Antibody substitutions against a Sinorhizobium Arm domain

The target was an Arm DNA-binding domain-containing protein from Sinorhizobium, possibly represented here by just one domain. The site ran across several strands, their neighbouring loops and a helix, and it offered a mixture of charged, aromatic and aliphatic side chains. The binder was an antibody Fv. Every structure and outcome described here was computed, and none was measured.

Target sequence: MPINKLSDKQVRGIKKPGNHADGGNLYLRVRENGSKSFIVKATIDKNQREWTIGSYGSEEHQFSLAEARKRRDEIMAHLG

Starting Fv: VH: EVQLVQSGAEVKKPGESLKISCKGSGYDFTDHDMHWVRQAPGQRLEWMGSINTETGQLAYNQKFKDRFVFSLDTSVSTAYLQISSLKAEDTAVYYCARDYNGTFAYWGQGTTVTVSS VL: DIQMTQSPSSVSASVGDRVTITCSASQGSGSWFNWYQQKPGKAPKLLIYHASNLQSGVPSRFSGSGSGTDFTLTISSLQPEDFATYYCQYGILMRGTFGGGTKLEIK

Folding the sequences together gives this model.
């Protein structure tokens, strides 16, 4: 399965609401109000589960695409 | 301004049940998971579990998997903790805390529950 | 569930002292550690998030460090208002497990 499909330019510029796949169970979630966050989606015991990594950005408590990918790797290893 | 306001103190007898509310305001309620934390008198903080406020997905500390139920009413931006079959050892302060990027920067004021015969 | 071992359980120190509190997780996969201060009768207050980042409004005498399973909170010069209980927390996958706490008493 391909991973790391999104670019920094795409993450910054995407406005369409919904989940945009980066691969490796990582998604950029764009809400109706334009806010962006990174989430991990995985199937556990035949049920879809979702965990929020955090908000996209460069401010306090926010995540870059690179940081979100690192956190995705940590989450997936923990599930593992 | 983010605020979490919890329901008032409860005095109960063993075997009864109760439901604590936690109303969030000043933010989009479904953007942040809600956590529940217990603190018995003079004791440490105990993480009880959480609920995803968008999907209803639950995570429990195994210690609290029985008798403790988390729920939501998103139409009024409120999370609930229901405790059934109360025991004396359930005497504690119960906090709600908002998850933001893996941290709890905002907490409710706490709800004191006293269970005594 | 992840177990958190926080030490010491209590410490008595003087104003101006350097105080170090440690926290170890039974397993680790990153830097999802936070530190909180709690005063009697009040909800906890976030001090340090994601191992080493100082929360807005928290004095710079507080610092956090560490990675993997071992993390440290340091107060570089203890002040009278730092009398409190301190908790580490590991928060991943909708979880938020707390350490056992360290009660800091001022001599």
């Amino acid at each position: 399965m391909p991973i790391n499909k999104l670019s920094d330019k795409q993450v910054r510029g995407i406005k369409k609401p919904g989940n945009h796949a980066d691969g490796g169970n990582l998604y950029l979630r764009v809400r109706e109000n334009g806010s962006k966050s990174f989430i991990v989606k995985a199937t556990i015991d035949k049920n879809q589960r979702e965990w929020t990594i955090g908000s996209y950005g460069s401010e306090e408590h926010q995540f870059s695409l690179a940081e979100a990918r690192k956190r995705r790797d940590e989450i997936m290893a923990h599930l593992g | 301004e983010v605020q979490l306001v919890q329901s008032g103190a409860e005095v109960k007898k063993p075997g009864e049940s109760l439901k604590i509310s936690c109303k969030g305001s000043g933010y989009d309620f479904t953007d942040h998971d809600m956590h529940w934390v217990r603190q018995a008198p003079g004791q440490r903080l105990e993480w009880m579990g959480s609920i995803n406020t968008e999907t209803g997905q639950l995570a429990y500390n195994q210690k609290f998997k029985d008798r403790f139920v988390f729920s939501l009413d998103t139409s009024v931006s409120t999370a609930y903790l229901q405790i059934s079959s109360l025991k004396a050892e359930d005497t504690a302060v119960y906090y709600c805390a908002r998850d933001y990027n893996g941290t709890f920067a905002y907490w409710g004021q706490g709800t004191t529950v006293t269970v005594s015969s | 569930d992840i177990q958190m071992t926080q030490s010491p359980s209590s410490v008595s120190a003087s104003v101006g002292d350097r105080v170090t509190i440690t926290c170890s997780a039974s397993q680790g996969s990153g830097s999802w550690f936070n530190w909180y201060q709690q005063k009697p009768g009040k909800a906890p207050k976030l001090l340090i998030y994601h191992a080493s980042n100082l929360q807005s409004g928290v004095p710079s005498r507080f610092s956090g460090s560490g990675s993997g399973t071992d993390f440290t909170l340091t107060i570089s010069s203890l002040q009278p208002e730092d009398f409190a209980t301190y908790y580490c927390q590991y928060g991943i996958l909708m979880r938020g497990t707390f350490g056992g706490g360290t009660k800091l008493e001022i001599k």

Antibody residues carry H: for the heavy chain or L: for the light chain and are numbered sequentially along each; residues without a prefix belong to the target. In the starting model, CDR-H1 and CDR-H2 faced the strands bearing Arg29, Arg31, Arg49 and Glu50. CDR-H3 and the CDR-L2 region met the loop from Glu60 to Phe63, while CDR-L1 and CDR-L3 lay against Trp51 and the helix from Arg71 to Leu79. In each round a script made a substitution in the best design so far, called the reference, and the result was compared with it.

Round 1 introduced H:p.Thr55Ile in CDR-H2, where the threonine only grazed Glu50. Predicted affinity was essentially unchanged, and the starting design remained the reference. The isoleucine made equally scant contact. Elsewhere, H:Asp31 gained a salt bridge to Arg29, H:Tyr100 took over contacts with Gly54 and the Ser55 backbone from H:Asn101, and H:Asn101 lost its hydrogen bond to the His61 backbone. These gains and losses may simply have cancelled.

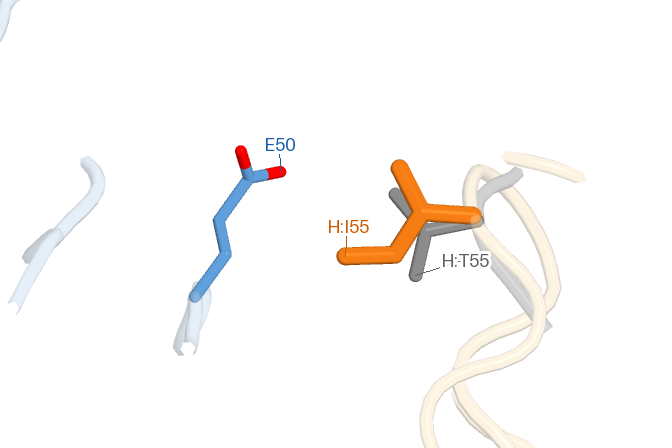
H:p.Thr55Ile beside Glu50, with the old side chain in gray, the new one in orange and the target in blue. Throughout, dashed lines are the polar contacts of just the one model drawn; some don't hold up in repeat predictions, and the text doesn't count them.

In round 2, L:p.Ser56Thr altered a CDR-L2 residue whose backbone hydrogen-bonded to Glu60. The substitution was predicted to be tolerated, though without a gain that would justify keeping it. Threonine preserved the backbone bond and added a side-chain bond to Glu60, and L:Trp32 picked up contact with Phe63. Serine and threonine both offer a small hydroxyl-bearing side chain, which probably made them interchangeable here.

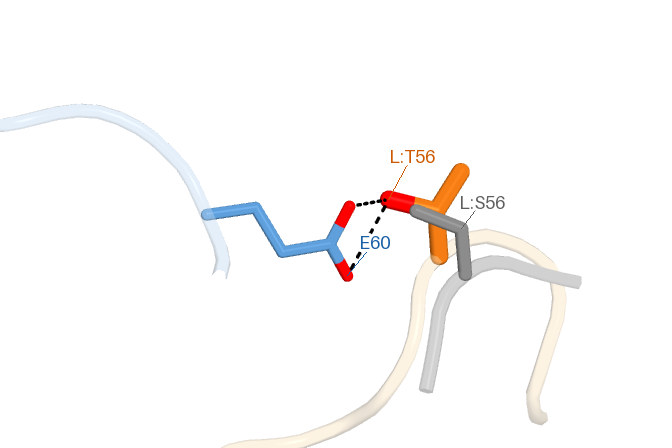
L:p.Ser56Thr next to Glu60.

Round 3 turned to CDR-H3 with H:p.Tyr100Lys, replacing a ring that rested against His61. The variant underperformed in silico and was dropped. It yielded no reliable pose, so the lysine's contacts could not be assigned. A flexible, charged chain was presumably a poor substitute for the shape and polarity of tyrosine beside the histidine.

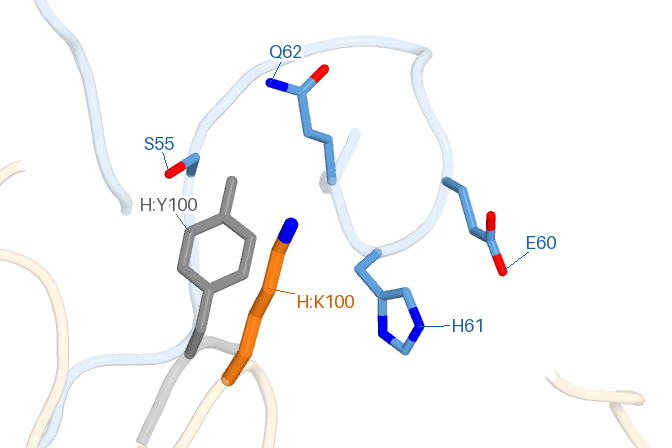
H:p.Tyr100Lys with Ser55, Glu60, His61 and Gln62.

The CDR-L2 glutamine changed by L:p.Gln55Leu in round 4 had formed a hydrogen bond with His61. Predicted affinity was lower, so the glutamine stayed. The complex could not be modelled with confidence, but a leucine side chain can neither donate nor accept a hydrogen bond, and losing that polar link was the likely cost.

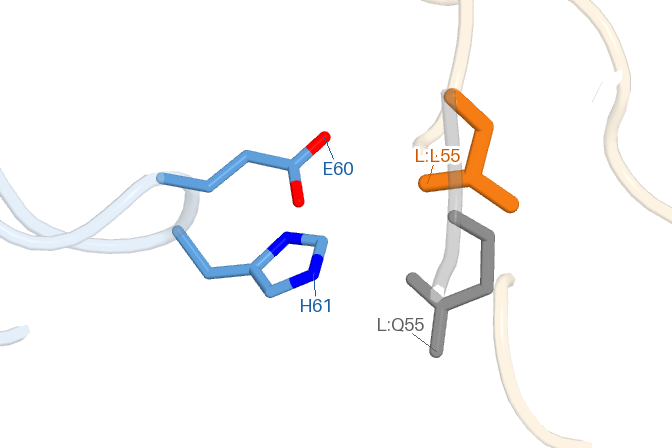
L:p.Gln55Leu near Glu60 and His61.

Round 5 tested L:p.Leu93Trp in CDR-L3. The leucine nestled among Trp51 on a strand and Ile75, His78 and Leu79 on the helix. This substitution was predicted to be damaging and was not retained. No dependable binding mode emerged. Tryptophan is hydrophobic too, but its broad, rigid indole may have been too bulky for the space between strand and helix.

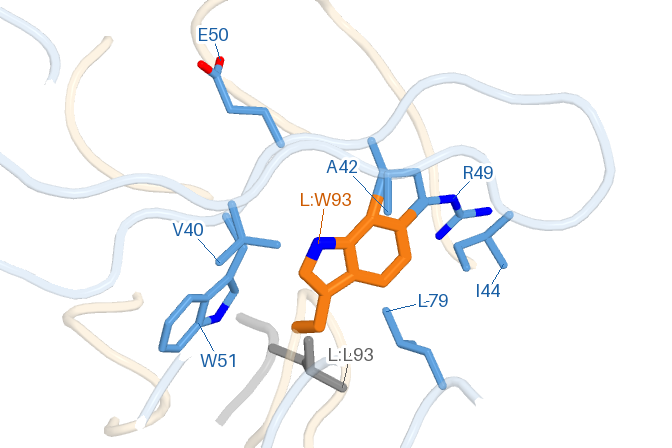
L:p.Leu93Trp with target residues including Arg49, Glu50, Trp51 and Leu79.

Round 6 brought H:p.Gln57Trp to CDR-H2, where glutamine lay along Arg49 and hydrogen-bonded to the Glu50 backbone. By the score, the variant was on a par with the reference, which stood. The indole spread over Gln48, Arg49 and Glu50 but gave up the backbone bond. The strand surface evidently had room for a large ring, and wider packing may have offset the missing bond.

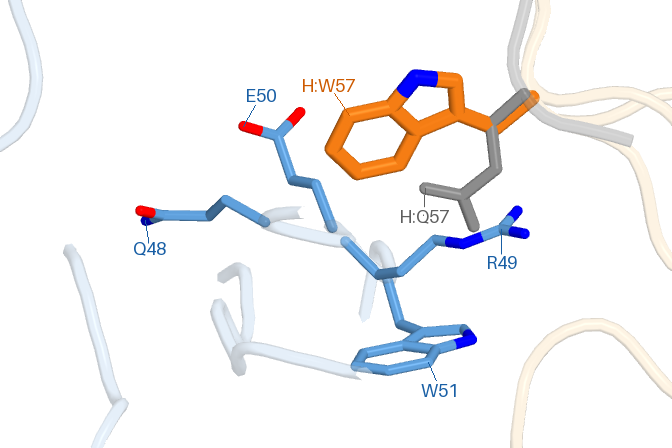
H:p.Gln57Trp against Gln48, Arg49, Glu50 and Trp51.

In round 7, L:p.Leu93Asp replaced the leucine that contacted Trp51, Ile75, His78 and Leu79. The design was inferior by the score and was set aside. Its placement on the target was uncertain. Burying a carboxylate among largely nonpolar side chains carries a desolvation cost, and together with the tryptophan result this suggested that both size and hydrophobicity mattered.

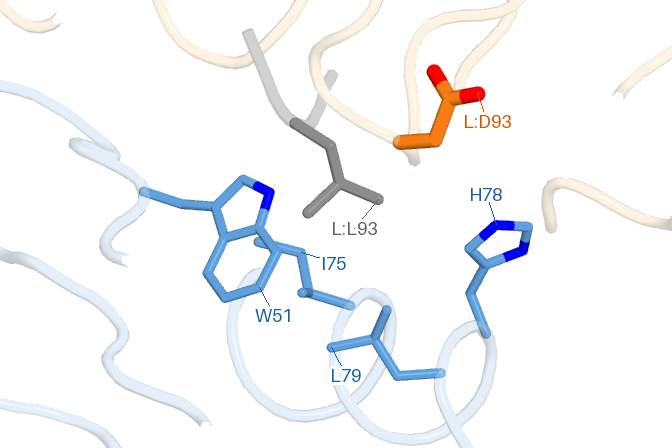
L:p.Leu93Asp with Trp51, Ile75, His78 and Leu79.

Round 8 used H:p.Tyr100Phe to remove only the hydroxyl from the ring adjoining His61. Predicted affinity fell, and tyrosine was kept. As with lysine, there was no trustworthy pose to inspect. An aromatic ring alone seemed insufficient, which pointed to a role for the hydroxyl, although the reference showed no hydrogen bond from it to the target that would explain this.

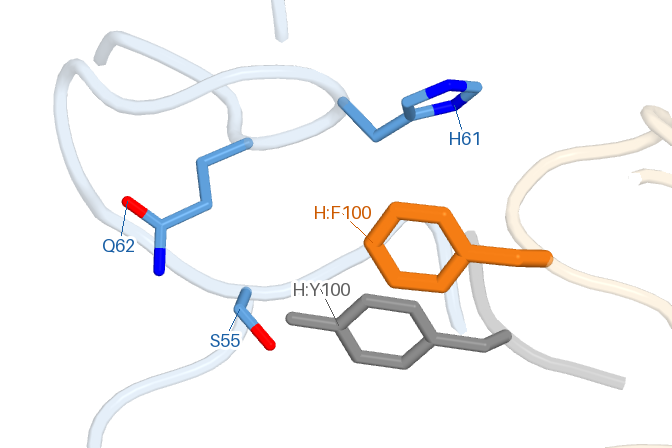
H:p.Tyr100Phe near Ser55, His61 and Gln62.

Round 9 moved into the framework with L:p.Tyr49Met, at a tyrosine that leaned on Glu60 and His61. In silico, the methionine variant underperformed the reference and went no further. Its binding mode was unresolved. A slim, flexible thioether probably could not supply the flat surface that tyrosine had presented to this loop.

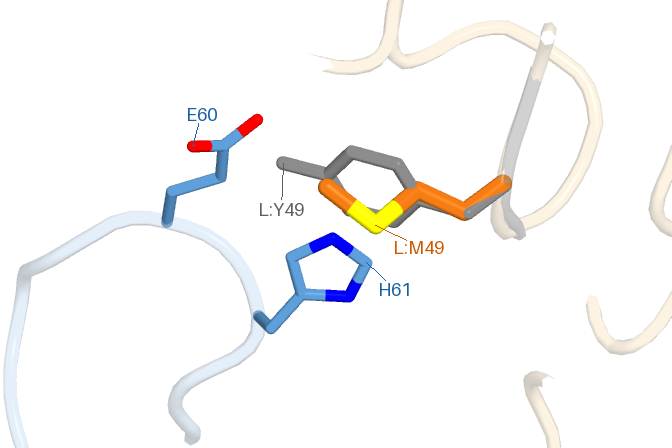
L:p.Tyr49Met, laid onto the earlier design's pose, beside Glu60 and His61.

In round 10, H:p.Asp31Tyr changed the CDR-H1 aspartate that formed a salt bridge with Arg31 of the target. Predicted affinity was higher, and this design became the reference. The tyrosine packed against Arg31 and the loop residue Asn33, while H:Asn101 gained a hydrogen bond to Ser55. Aromatic rings pair well with arginine, and the broader contact plausibly outweighed a salt bridge, especially as H:Glu54 was available to meet the charge.

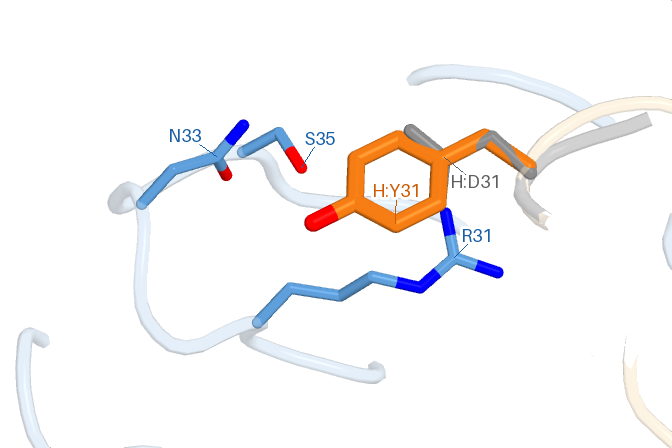
H:p.Asp31Tyr with Arg31, Asn33 and Ser35.

Round 11 made L:p.Ser29Asn in CDR-L1, whose serine just brushed Glu74 on the helix. The change was predicted to be tolerated but offered no clear advantage and was not carried forward. Asparagine sat more fully against Glu74, while L:Gln27 lost a hydrogen bond to His78. A small polar side chain seemed compatible with the acidic neighbour, with the gain and loss perhaps balancing.

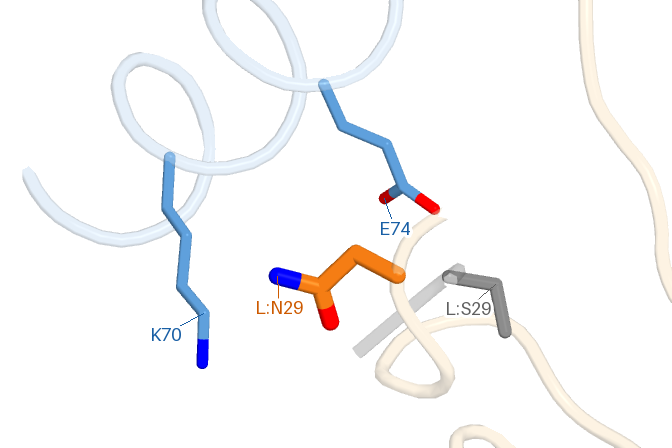
L:p.Ser29Asn near Lys70 and Glu74.

Round 12 repeated L:p.Leu93Trp, now in the presence of H:Tyr31, with the leucine contacting Trp51, Ile75 and Leu79. Predicted affinity was far lower, and the substitution was discarded. Once more the model failed to settle on a credible complex. A poor fit of the indole between strand and helix remained the simplest reading in both backgrounds.

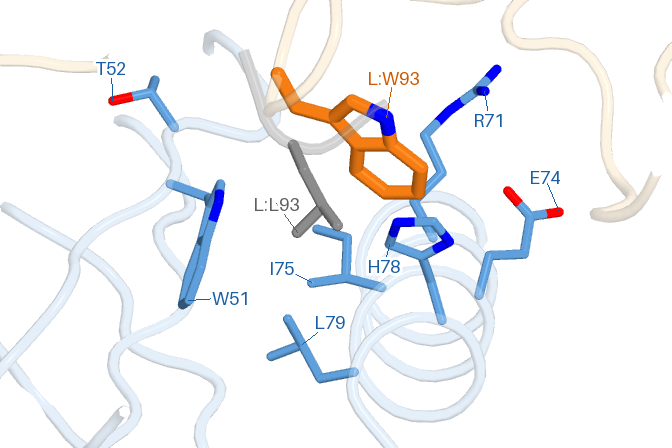
L:p.Leu93Trp with target residues including Trp51, Arg71, Ile75, His78 and Leu79.

Round 13 revisited H:p.Thr55Ile, with the threonine still making only glancing contact with Glu50. The variant outperformed the reference in silico by a wide margin and replaced it. This time isoleucine packed against Glu50, presumably using the aliphatic part of the glutamate, although L:Gln27 lost its hydrogen bond to His78. The only sequence difference from round 1 was H:Tyr31, which may have seated the heavy chain so that isoleucine could reach the strand. That modest new contact did not fully explain so large an effect.

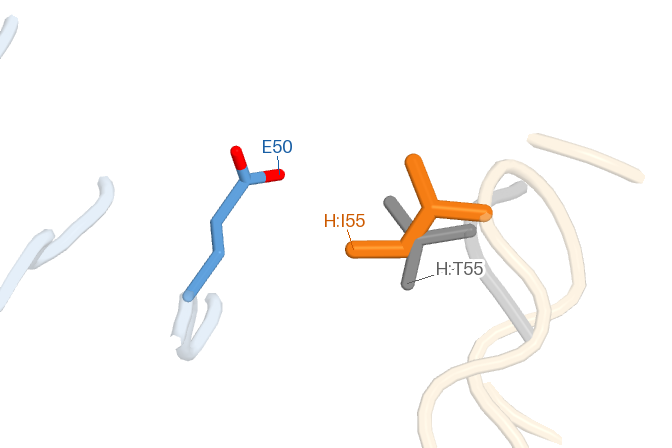
H:p.Thr55Ile beside Glu50.

By round 14, which tested L:p.Ser29Leu, the serine both touched Glu74 and hydrogen-bonded to it. Leucine proved inferior by the score, leaving the reference unchanged. It contacted His78 instead of Glu74. Since asparagine had been tolerated, albeit in an earlier background, the likely lesson was that a polar group suited this glutamate better than a purely hydrocarbon side chain.

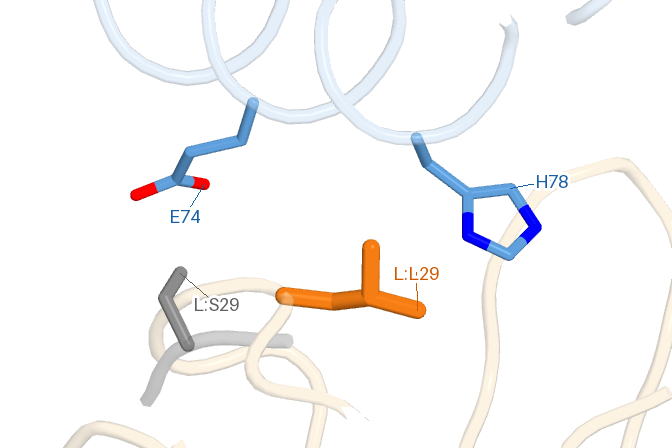
L:p.Ser29Leu with Glu74 and His78.

Round 15 introduced L:p.Gly91Leu at a CDR-L3 glycine with no persistent target contact. The substitution was predicted to be advantageous, and it entered the reference. The leucine made no steady contact either, and the differences appeared in the heavy chain. H:Tyr31 exchanged packing on Asn33 for a hydrogen bond, H:Gln57 gained packing with Glu50, and H:Asn101 with Ser55. Meanwhile H:Asp28 lost a hydrogen bond to Asn33 and H:Thr103 lost one to His61. Leucine may have stiffened the loop or filled space within the Fv, but the contacts did not establish a cause.

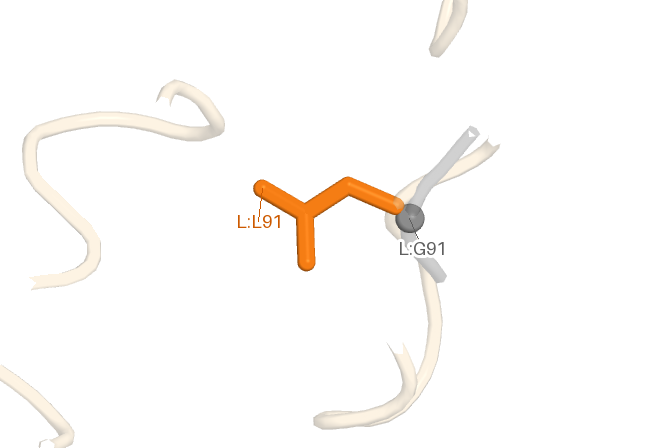
L:p.Gly91Leu, with no target residue close enough to be drawn.

In round 16, L:p.Gly30Ser added a side chain to a CDR-L1 position that skimmed Glu74. Predicted affinity stayed about level, so glycine was retained. The serine found no lasting partner on the target, and H:Gln57 lost its packing against Glu50. This position probably lay too far toward the rim for a small hydroxyl to contribute.

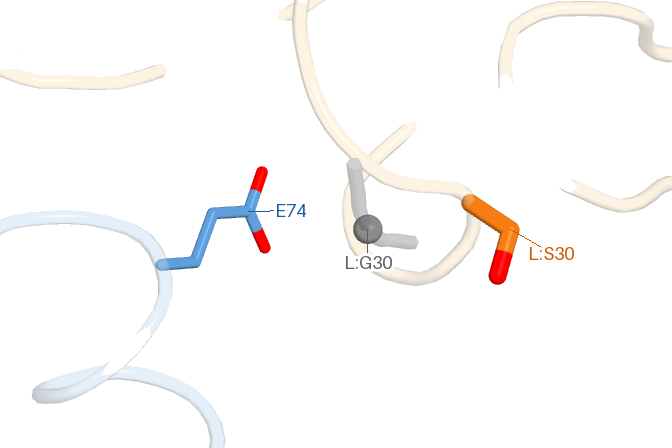
L:p.Gly30Ser near Glu74.

The best design overall was the one from round 15, combining H:p.Asp31Tyr, H:p.Thr55Ile and L:p.Gly91Leu. Its predicted affinity was much higher than that of the starting Fv, and its interface was modelled with confidence.

Final Fv: VH: EVQLVQSGAEVKKPGESLKISCKGSGYDFTYHDMHWVRQAPGQRLEWMGSINTEIGQLAYNQKFKDRFVFSLDTSVSTAYLQISSLKAEDTAVYYCARDYNGTFAYWGQGTTVTVSS VL: DIQMTQSPSSVSASVGDRVTITCSASQGSGSWFNWYQQKPGKAPKLLIYHASNLQSGVPSRFSGSGSGTDFTLTISSLQPEDFATYYCQYLILMRGTFGGGTKLEIK

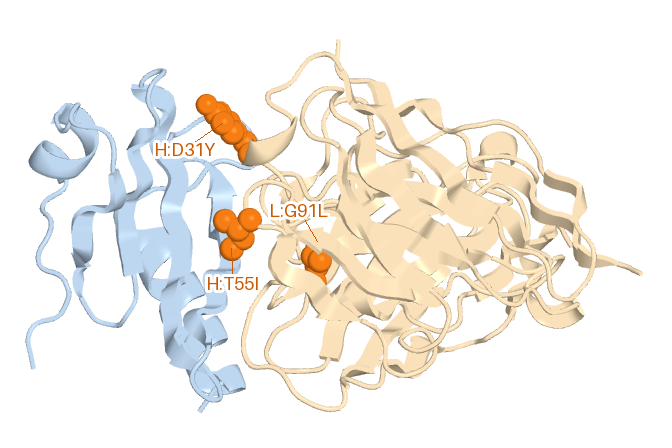
The whole final complex, with the target in pale blue, the binder in pale orange and the side chains that differ from the start as orange spheres.

Taken together, the predictions favored a binder that met each part of the site with different chemistry. On the strands, they favored tyrosine over aspartate at H:31 against Arg31 and Asn33 and, with that tyrosine present, isoleucine at H:55 against Glu50. H:Glu54, which was never varied, supplied salt bridges to Arg29 and Arg31 despite lying near the like charge of Glu50. Position H:57 accepted either glutamine or tryptophan along Arg49.

At the His61 loop, the predictions favored keeping H:Tyr100, L:Tyr49 and the hydrogen-bonding L:Gln55, with serine or threonine at L:56. The untested H:Asn101 and L:His50 completed the contacts around Ser55 and Phe63. Between Trp51 and the helix, the preference was for the medium-sized hydrophobic L:Leu93, flanked in the model by L:Ile92 and L:Met94, with leucine rather than glycine at L:91 apparently helping indirectly. Near Glu74, where L:Trp32 also bound, a small polar residue suited L:29. The predictions argued against bulk or negative charge at L:93, leucine at L:29 or L:55, and replacing the tyrosines beside His61, even with phenylalanine at H:100.